# Editing a minibinder against a tetratricopeptide repeat protein

The target is a tetratricopeptide repeat protein.

Target sequence: MAIPEDRRKLAVDLFNHVWTLLGTEKRTPEQDDEMIHAAHASRHHWAEVGTGANLARGEWQISRVYVTLGRAEPALYHAGRCLAYCKASPDDIADWDLPYAYEALSRAHTVAGNHEEAEQLAARARELAEQVADAEDSDHLAGDLATLP

Starting binder sequence: NIYLPLKEADELLENLSNIFKFLKMGGVDESEPDFARFKELFREFRKQYKFGKAEENPKSIDFDEELVKELLIVRDKMIKKAKGE

In silico complex, binder last:
């Protein structure tokens, strides 16, 4: 029992740490490395104690890290895993999780130079976003989607 | 009232939005009264921001001073809770 709560805290703390690093304007190469390791470590700990939603959100964050670093292949891979967890765990996810999976795919395809695919995935994300019930969730999602093609 | 230059209003909106998303994706207990209050205050902040931003070429945005004060206090509480403090 103590080990599962400790792993959850680690997963959350590492997720928060990655968020801080993503927001850092001029990261050093060492901070880029730390960001990659922390994102994968957070996701790893979710696999031990998390729900399908935690797994999807962990994969989302890893994809965003690689988008930020301009690394298309891992960005695509982890965005795809985010979507796969959303589809496998419909009872665990919130109504905003699925459009974020498509947002991640759109950003990853943009980095890869696949602009037609990025546009189609952005359109899908925007369509799904219209079905998000909570006004705060909808507003935040719209802000993120506004920067997609 | 408090008048924030557009750049500062934009930066505060971005900071608050990132914290909201961080809490949600991290699985915050949404029934917790401090989160419910943060959400309510942030909704009102966005309304005032949107109203001020709708002007042609806005230079500053007018906010209710007490709203901003309480919002920042609750924001800081939520950050501390998320870090396990």

All structures and changes in binding described here are computed predictions, not laboratory measurements.

## Trial 1: Phe42→Arg + Ala82→Met

The starting binder, our first reference, has no reliable placement on the target, so its Phe42 (helix 2) and Ala82 (helix 3) have no assignable contacts. The variant is predicted to bind about as well, and the reference stays. Arg42 forms a salt bridge with target Glu136, and the Met82 backbone hydrogen-bonds to target Asn16, without evident benefit.

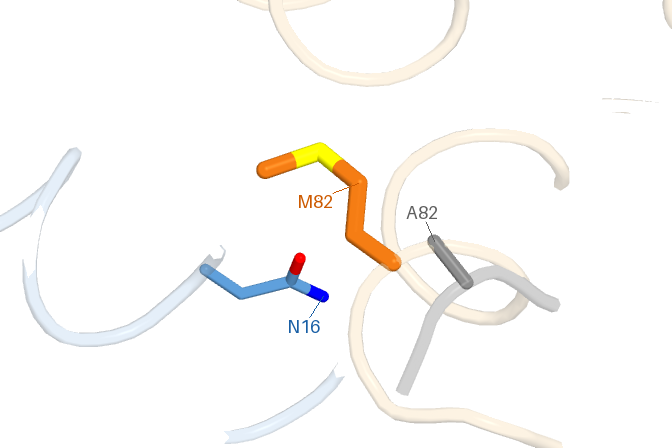
Ala82→Met beside target Asn16, with the old side chain gray, the new one orange and target residues blue. Each close-up shows one of several predicted models, with close polar atoms joined by dashes; the discussion ignores those that don't recur across predictions.

## Trial 2: Lys21→Glu + Met25→Ile

These edits reverse a charge and introduce a branched side chain in helix 1. In the prediction they seem to hurt binding, and both are dropped. The binder's placement remains uncertain, so no contact explains the loss.

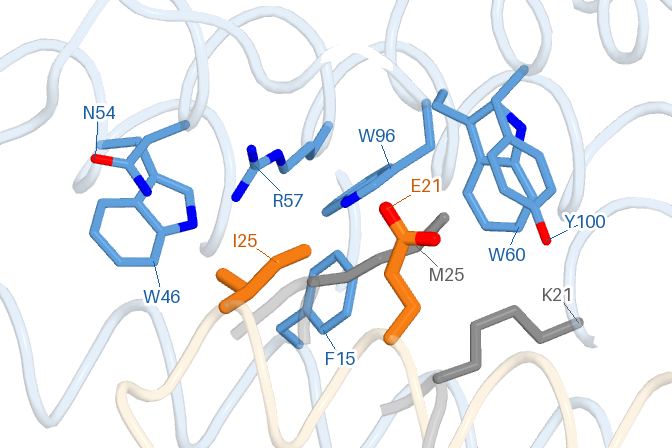
Met25→Ile and Lys21→Glu, with target residues including Phe15, Trp60, Trp96 and Tyr100.

## Trial 3: Lys24→Asn + Lys83→Gln

Neutral amides replace lysines in helices 1 and 3. This binder underperforms the reference in predicted binding. It has no dependable docking position; the lost positive charge may matter, but neither edit is tested alone.

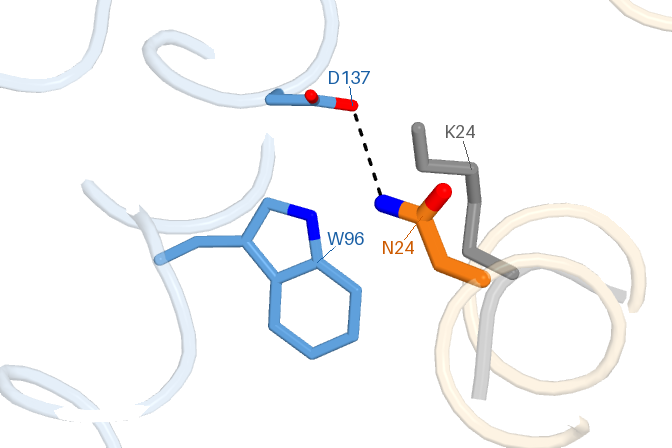
Lys24→Asn with target Trp96 and Asp137.

## Trial 4: Ala82→Leu

Ala82 in helix 3 gives way to a larger hydrophobic residue. Carrying leucine, the binder is expected to bind like the reference, and the edit is not kept. The complex is still too uncertain to give Leu82 a partner.

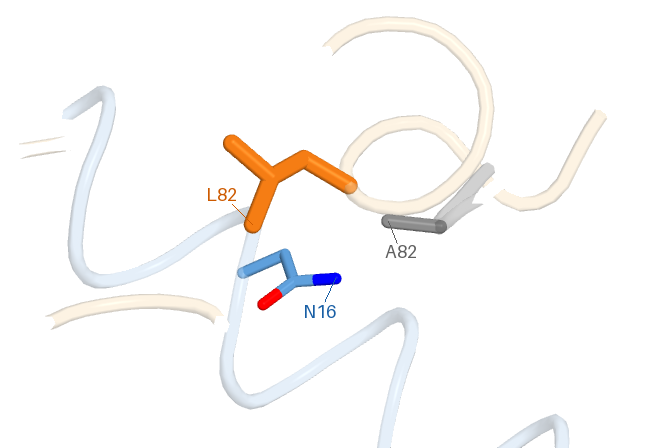
Ala82→Leu with target Asn16.

## Trial 5: Ala82→Lys + Lys83→Gln

Together these edits shift a positive charge one place back along helix 3. The computed verdict is detrimental. Without a trustworthy arrangement of the chains, the cause stays open.

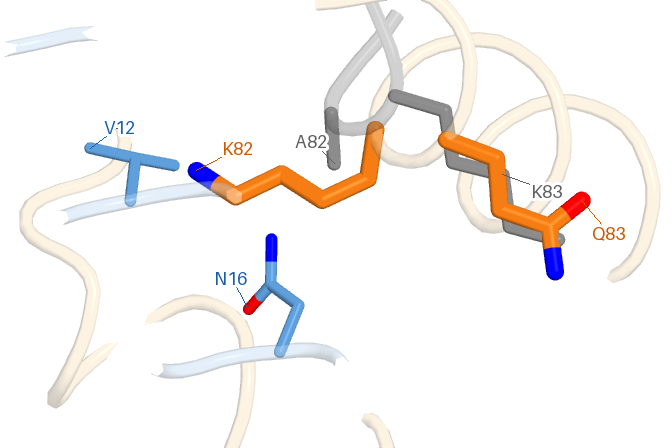
Ala82→Lys and Lys83→Gln with target Val12 and Asn16.

## Trial 6: Arg46→Val + Gly84→Leu

Hydrophobic residues replace Arg46 in helix 2 and Gly84 in the binder's tail. For predicted binding, the pair is harmful. Docking remains unresolved, leaving no contacts to account for the decline.

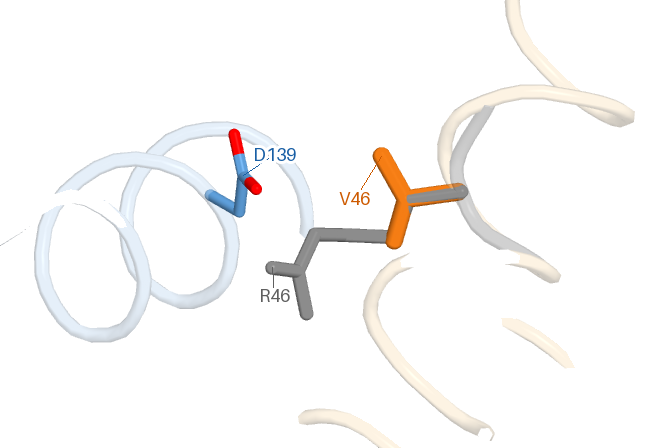
Arg46→Val with target Asp139, the old binder superimposed on the new pose.

## Trial 7: Phe20→Tyr + Lys39→Ile

Phe20 in helix 1 gains a hydroxyl, and position 39 in helix 2 loses its charge. Modelled binding is about the same, so the reference stands. Tyr20 rests against target Glu136 and hydrogen-bonds to target Asp137, while Ile39 makes no consistent contact. A neutral donor may offer too little to this acidic patch.

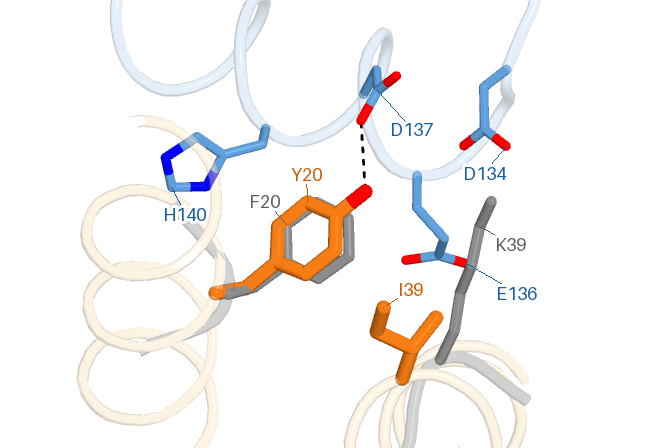
Phe20→Tyr and Lys39→Ile with target Asp134, Glu136, Asp137 and His140.

## Trial 8: Met25→Arg

A charged side chain replaces the flexible, nonpolar Met25 in helix 1. The edit appears to weaken predicted binding and is discarded. No reliable complex emerges, though a preference for methionine here would fit both this result and trial 2.

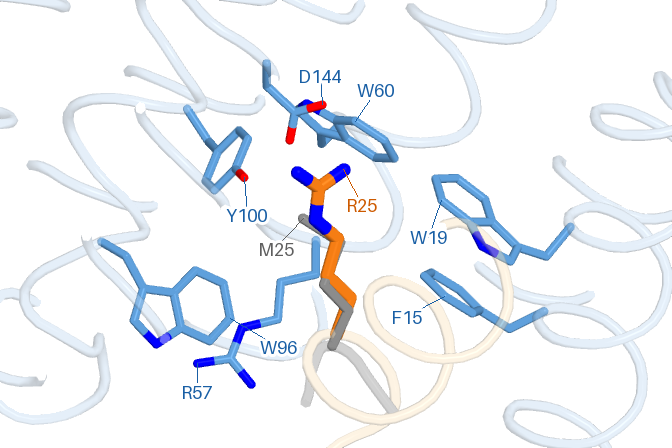
Met25→Arg with target residues including Trp19, Arg57, Trp60 and Trp96.

## Trial 9: Phe20→Arg + Phe22→Lys

Two phenylalanines in helix 1 become basic residues. This binder far outperforms the reference in predicted binding and takes its place. Arg20 forms salt bridges with target Asp134, Glu136 and Asp137. Lys22 lies against target Trp19 and hydrogen-bonds to it through its own backbone. Charge complementarity plausibly anchors the binder, although the credit belongs to the pair.

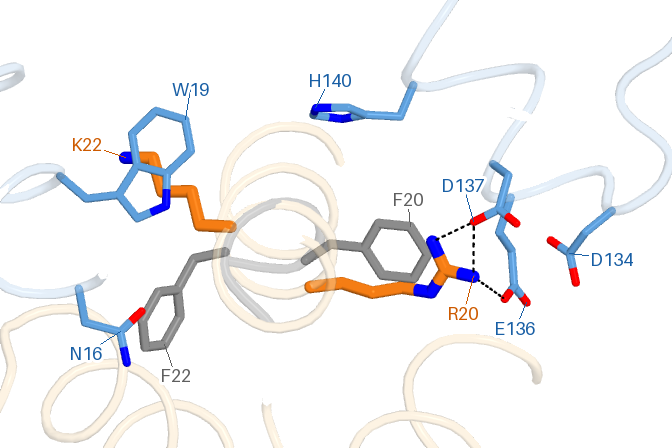
Phe20→Arg and Phe22→Lys with target residues including Trp19, Asp134, Glu136 and Asp137.

## Trial 10: Lys24→Tyr + Arg46→Phe

In the new reference, Lys24 forms a salt bridge with target Asp137, and Arg46 with target Glu136 and Asp139. With aromatic rings at both positions, the binder is predicted to bind far worse. It no longer docks reliably, probably because neither ring replaces the lost attraction to the acidic patch.

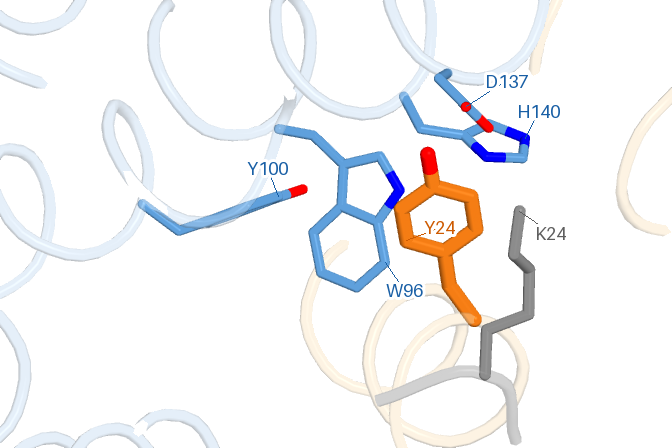
Lys24→Tyr with target Trp96, Tyr100, Asp137 and His140.

## Trial 11: Arg20→Leu + Arg46→Met

Between them, these binder arginines pair with target Asp134, Glu136, Asp137 and Asp139. The prediction rates their replacement detrimental. Leu20 makes no lasting contact, and Met46 only grazes target Glu136 and Asp139. Nonpolar side chains seem poorly suited to these carboxylates.

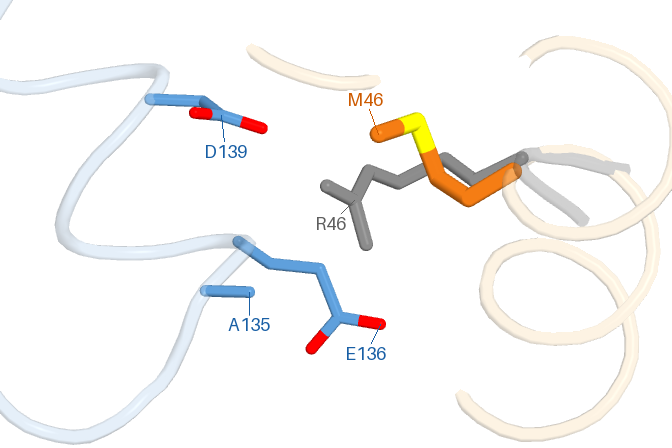
Arg46→Met with target Ala135, Glu136 and Asp139.

## Trial 12: Ser17→Asn + Lys81→Thr

Ser17 in helix 1 hydrogen-bonds to target His140, and the backbone of Lys81 in helix 3 to target Asn16. The edits are harmful to modelled binding. Asn17 bonds instead to the backbone of target Glu136, and Thr81 has no stable partner.

Elsewhere, binder Asn18 and Ala82 engage target His140 and Asn16, respectively, but binder Lys21 leaves target Tyr100 and binder Arg43 loses its salt bridge to target Asp134. The losses apparently outweigh the gains.

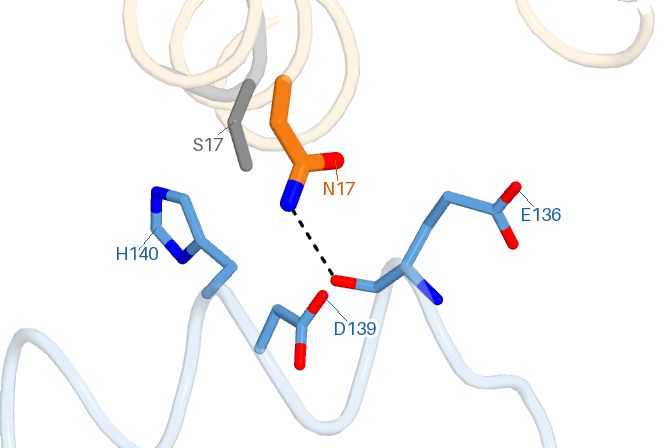
Ser17→Asn with target Glu136, Asp139 and His140.

## Trial 13: Gly27→Ser

Gly27, in the loop after helix 1, hydrogen-bonds through its backbone to target Arg8. The serine variant is predicted to bind far worse. Ser27 bonds to target Asn54 and Arg57 instead; binder Lys24 gains contact with target Trp96, while binder Arg20 loses its bridge to target Glu136. Glycine may permit a backbone shape or close approach that serine cannot.

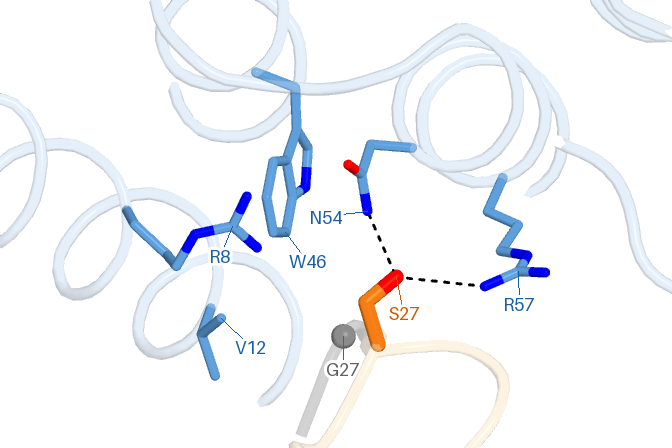
Gly27→Ser with target residues including Arg8, Asn54 and Arg57.

## Trial 14: Ala82→Leu

In the current reference, Ala82 only brushes target Asn16 and Thr20. Leucine seems to help predicted binding, and this variant becomes the reference. Leu82 packs against target Asn16 and binder Met25 reaches target Tyr100, although binder Arg20 loses its bridge to target Glu136 and binder Lys81 its bond to Asn16. The same edit makes no difference in trial 4, suggesting that extra packing pays only once the binder is anchored.

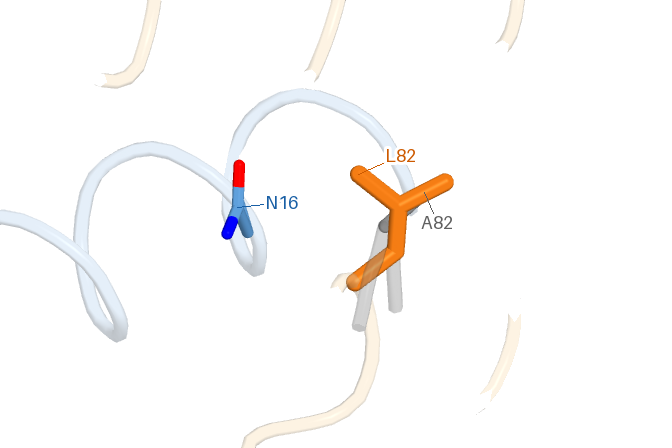
Ala82→Leu beside target Asn16.

## Trial 15: Arg20→Glu + Leu82→Phe

Arg20 bridges to target Asp134 and Asp137, while Leu82 sits against target Asn16. The edited binder falls far short of the reference in computed binding. Glu20 hydrogen-bonds to target His140, and the Phe82 backbone to target Asn16. Binder Lys21 and Phe42 lose packing against target Tyr100 and Glu136, respectively, and binder Lys22 loses its bond to target Trp19. Repulsion between Glu20 and the acidic patch likely contributes.

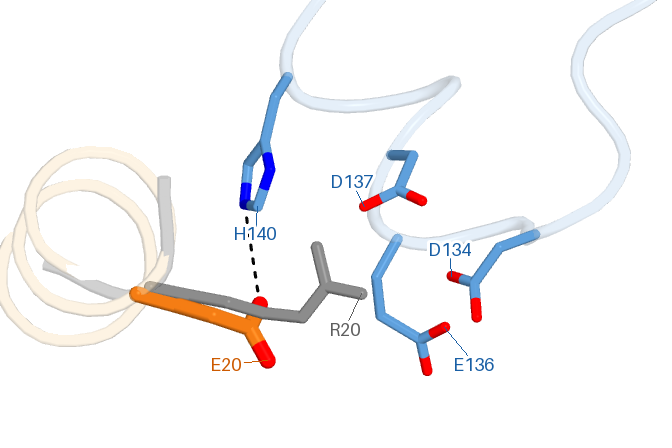
Arg20→Glu with target Asp134, Glu136, Asp137 and His140.

## Trial 16: Arg20→Lys + Gly26→Trp

Arg20 engages the acidic patch, and Gly26, at the end of helix 1, lightly touches target Val12, Phe15, Asn16 and Trp46. Carrying both edits, the binder is expected to bind far worse than the reference. Its placement becomes uncertain. Tryptophan may be too bulky here, or lysine may not reproduce arginine's hydrogen bonds; the trial cannot separate these causes.

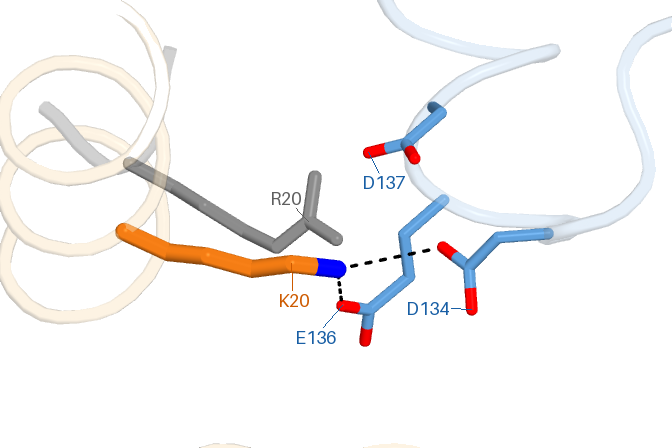
Arg20→Lys with target Asp134, Glu136 and Asp137.

## Trial 17: Leu13→Tyr + Lys21→Phe

In helix 1, Leu13 has no regular target partner, while Lys21 lies against target Tyr100 and His140. The predicted effect is inconsequential, and neither edit is kept. Tyr13 hydrogen-bonds to target Asp139, Phe21 adds target Trp96 to its neighbors, and binder Met25 reaches target Arg57. Binder Arg46 loses its bridge to target Glu136, perhaps offsetting these gains.

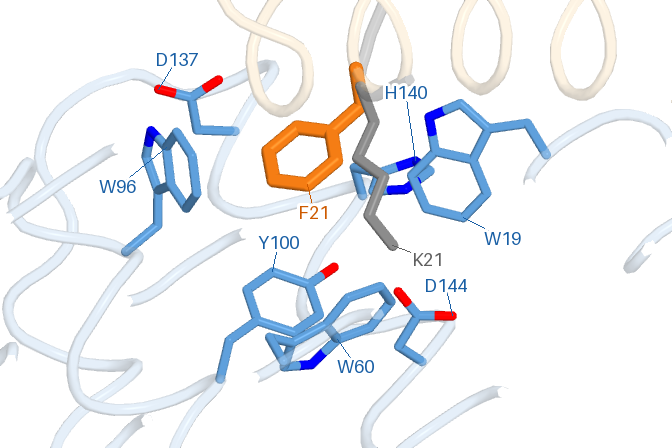
Lys21→Phe with target residues including Trp96, Tyr100 and His140.

## Trial 18: Lys21→His + Arg46→His

Lys21 contacts target Tyr100 and His140; Arg46 lies against target Ala135 and Glu136 and bridges to Glu136 and Asp139. For predicted binding, the two histidines are beneficial, and both are kept. His21 packs against target Trp96, Tyr100 and His140, and binder Met25 gains target Arg57. His46 retains the packing but trades the salt bridges for a hydrogen bond to target Asp139. Compact polar rings may suit both sites, though neither edit is isolated.

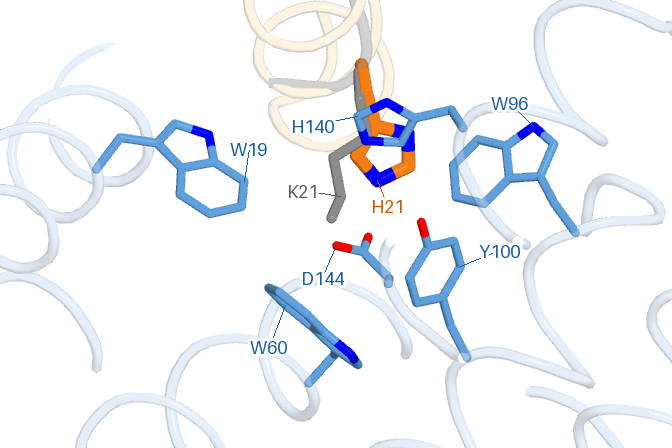
Lys21→His with target residues including Trp96, Tyr100 and His140.

## What the target wants from a binder

The best design overall carries Phe20→Arg + Lys21→His + Phe22→Lys + Arg46→His + Ala82→Leu. It has a confidently modelled interface and is predicted to bind far better than the start.

Final sequence: NIYLPLKEADELLENLSNIRHKLKMGGVDESEPDFARFKELFREFHKQYKFGKAEENPKSIDFDEELVKELLIVRDKMIKKLKGE

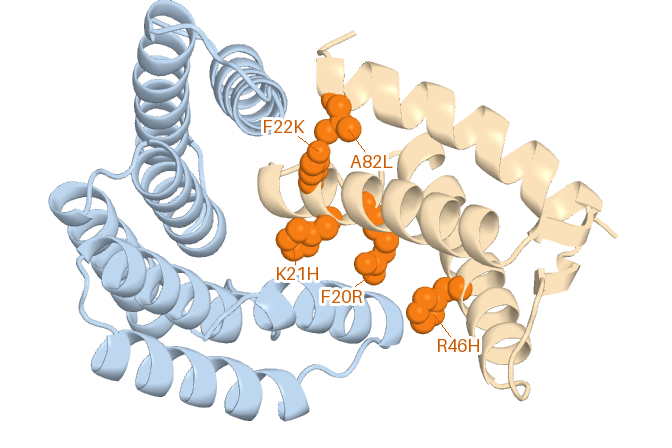
The whole final complex, with the target pale blue, the binder pale orange and side chains that differ from the start as orange spheres.

The predictions favor basic and hydrogen-bonding side chains facing target Asp134, Glu136, Asp137 and Asp139. Binder Arg20, Lys24, Arg43 and Lys50 supply salt bridges, His46 adds a hydrogen bond, and Phe42 provides packing. Nearby, binder Ser17 bonds to target His140.

At the target's aromatic surface, they favor flexible or compact packing groups. Binder Met25 nestles among target Phe15, Trp19, Arg57, Trp60, Trp96 and Tyr100, supported by binder His21 and Lys22. Glycine suits binder position 27, by target Arg8, and leucine suits position 82, against target Asn16, once the binder is docked.

The predictions disfavor arginine at binder position 25 and serine at 27. Less directly, through paired edits, they argue against acidic or nonpolar residues at 20, uncharged residues at 24, bulk at 26 and nonpolar residues at 46.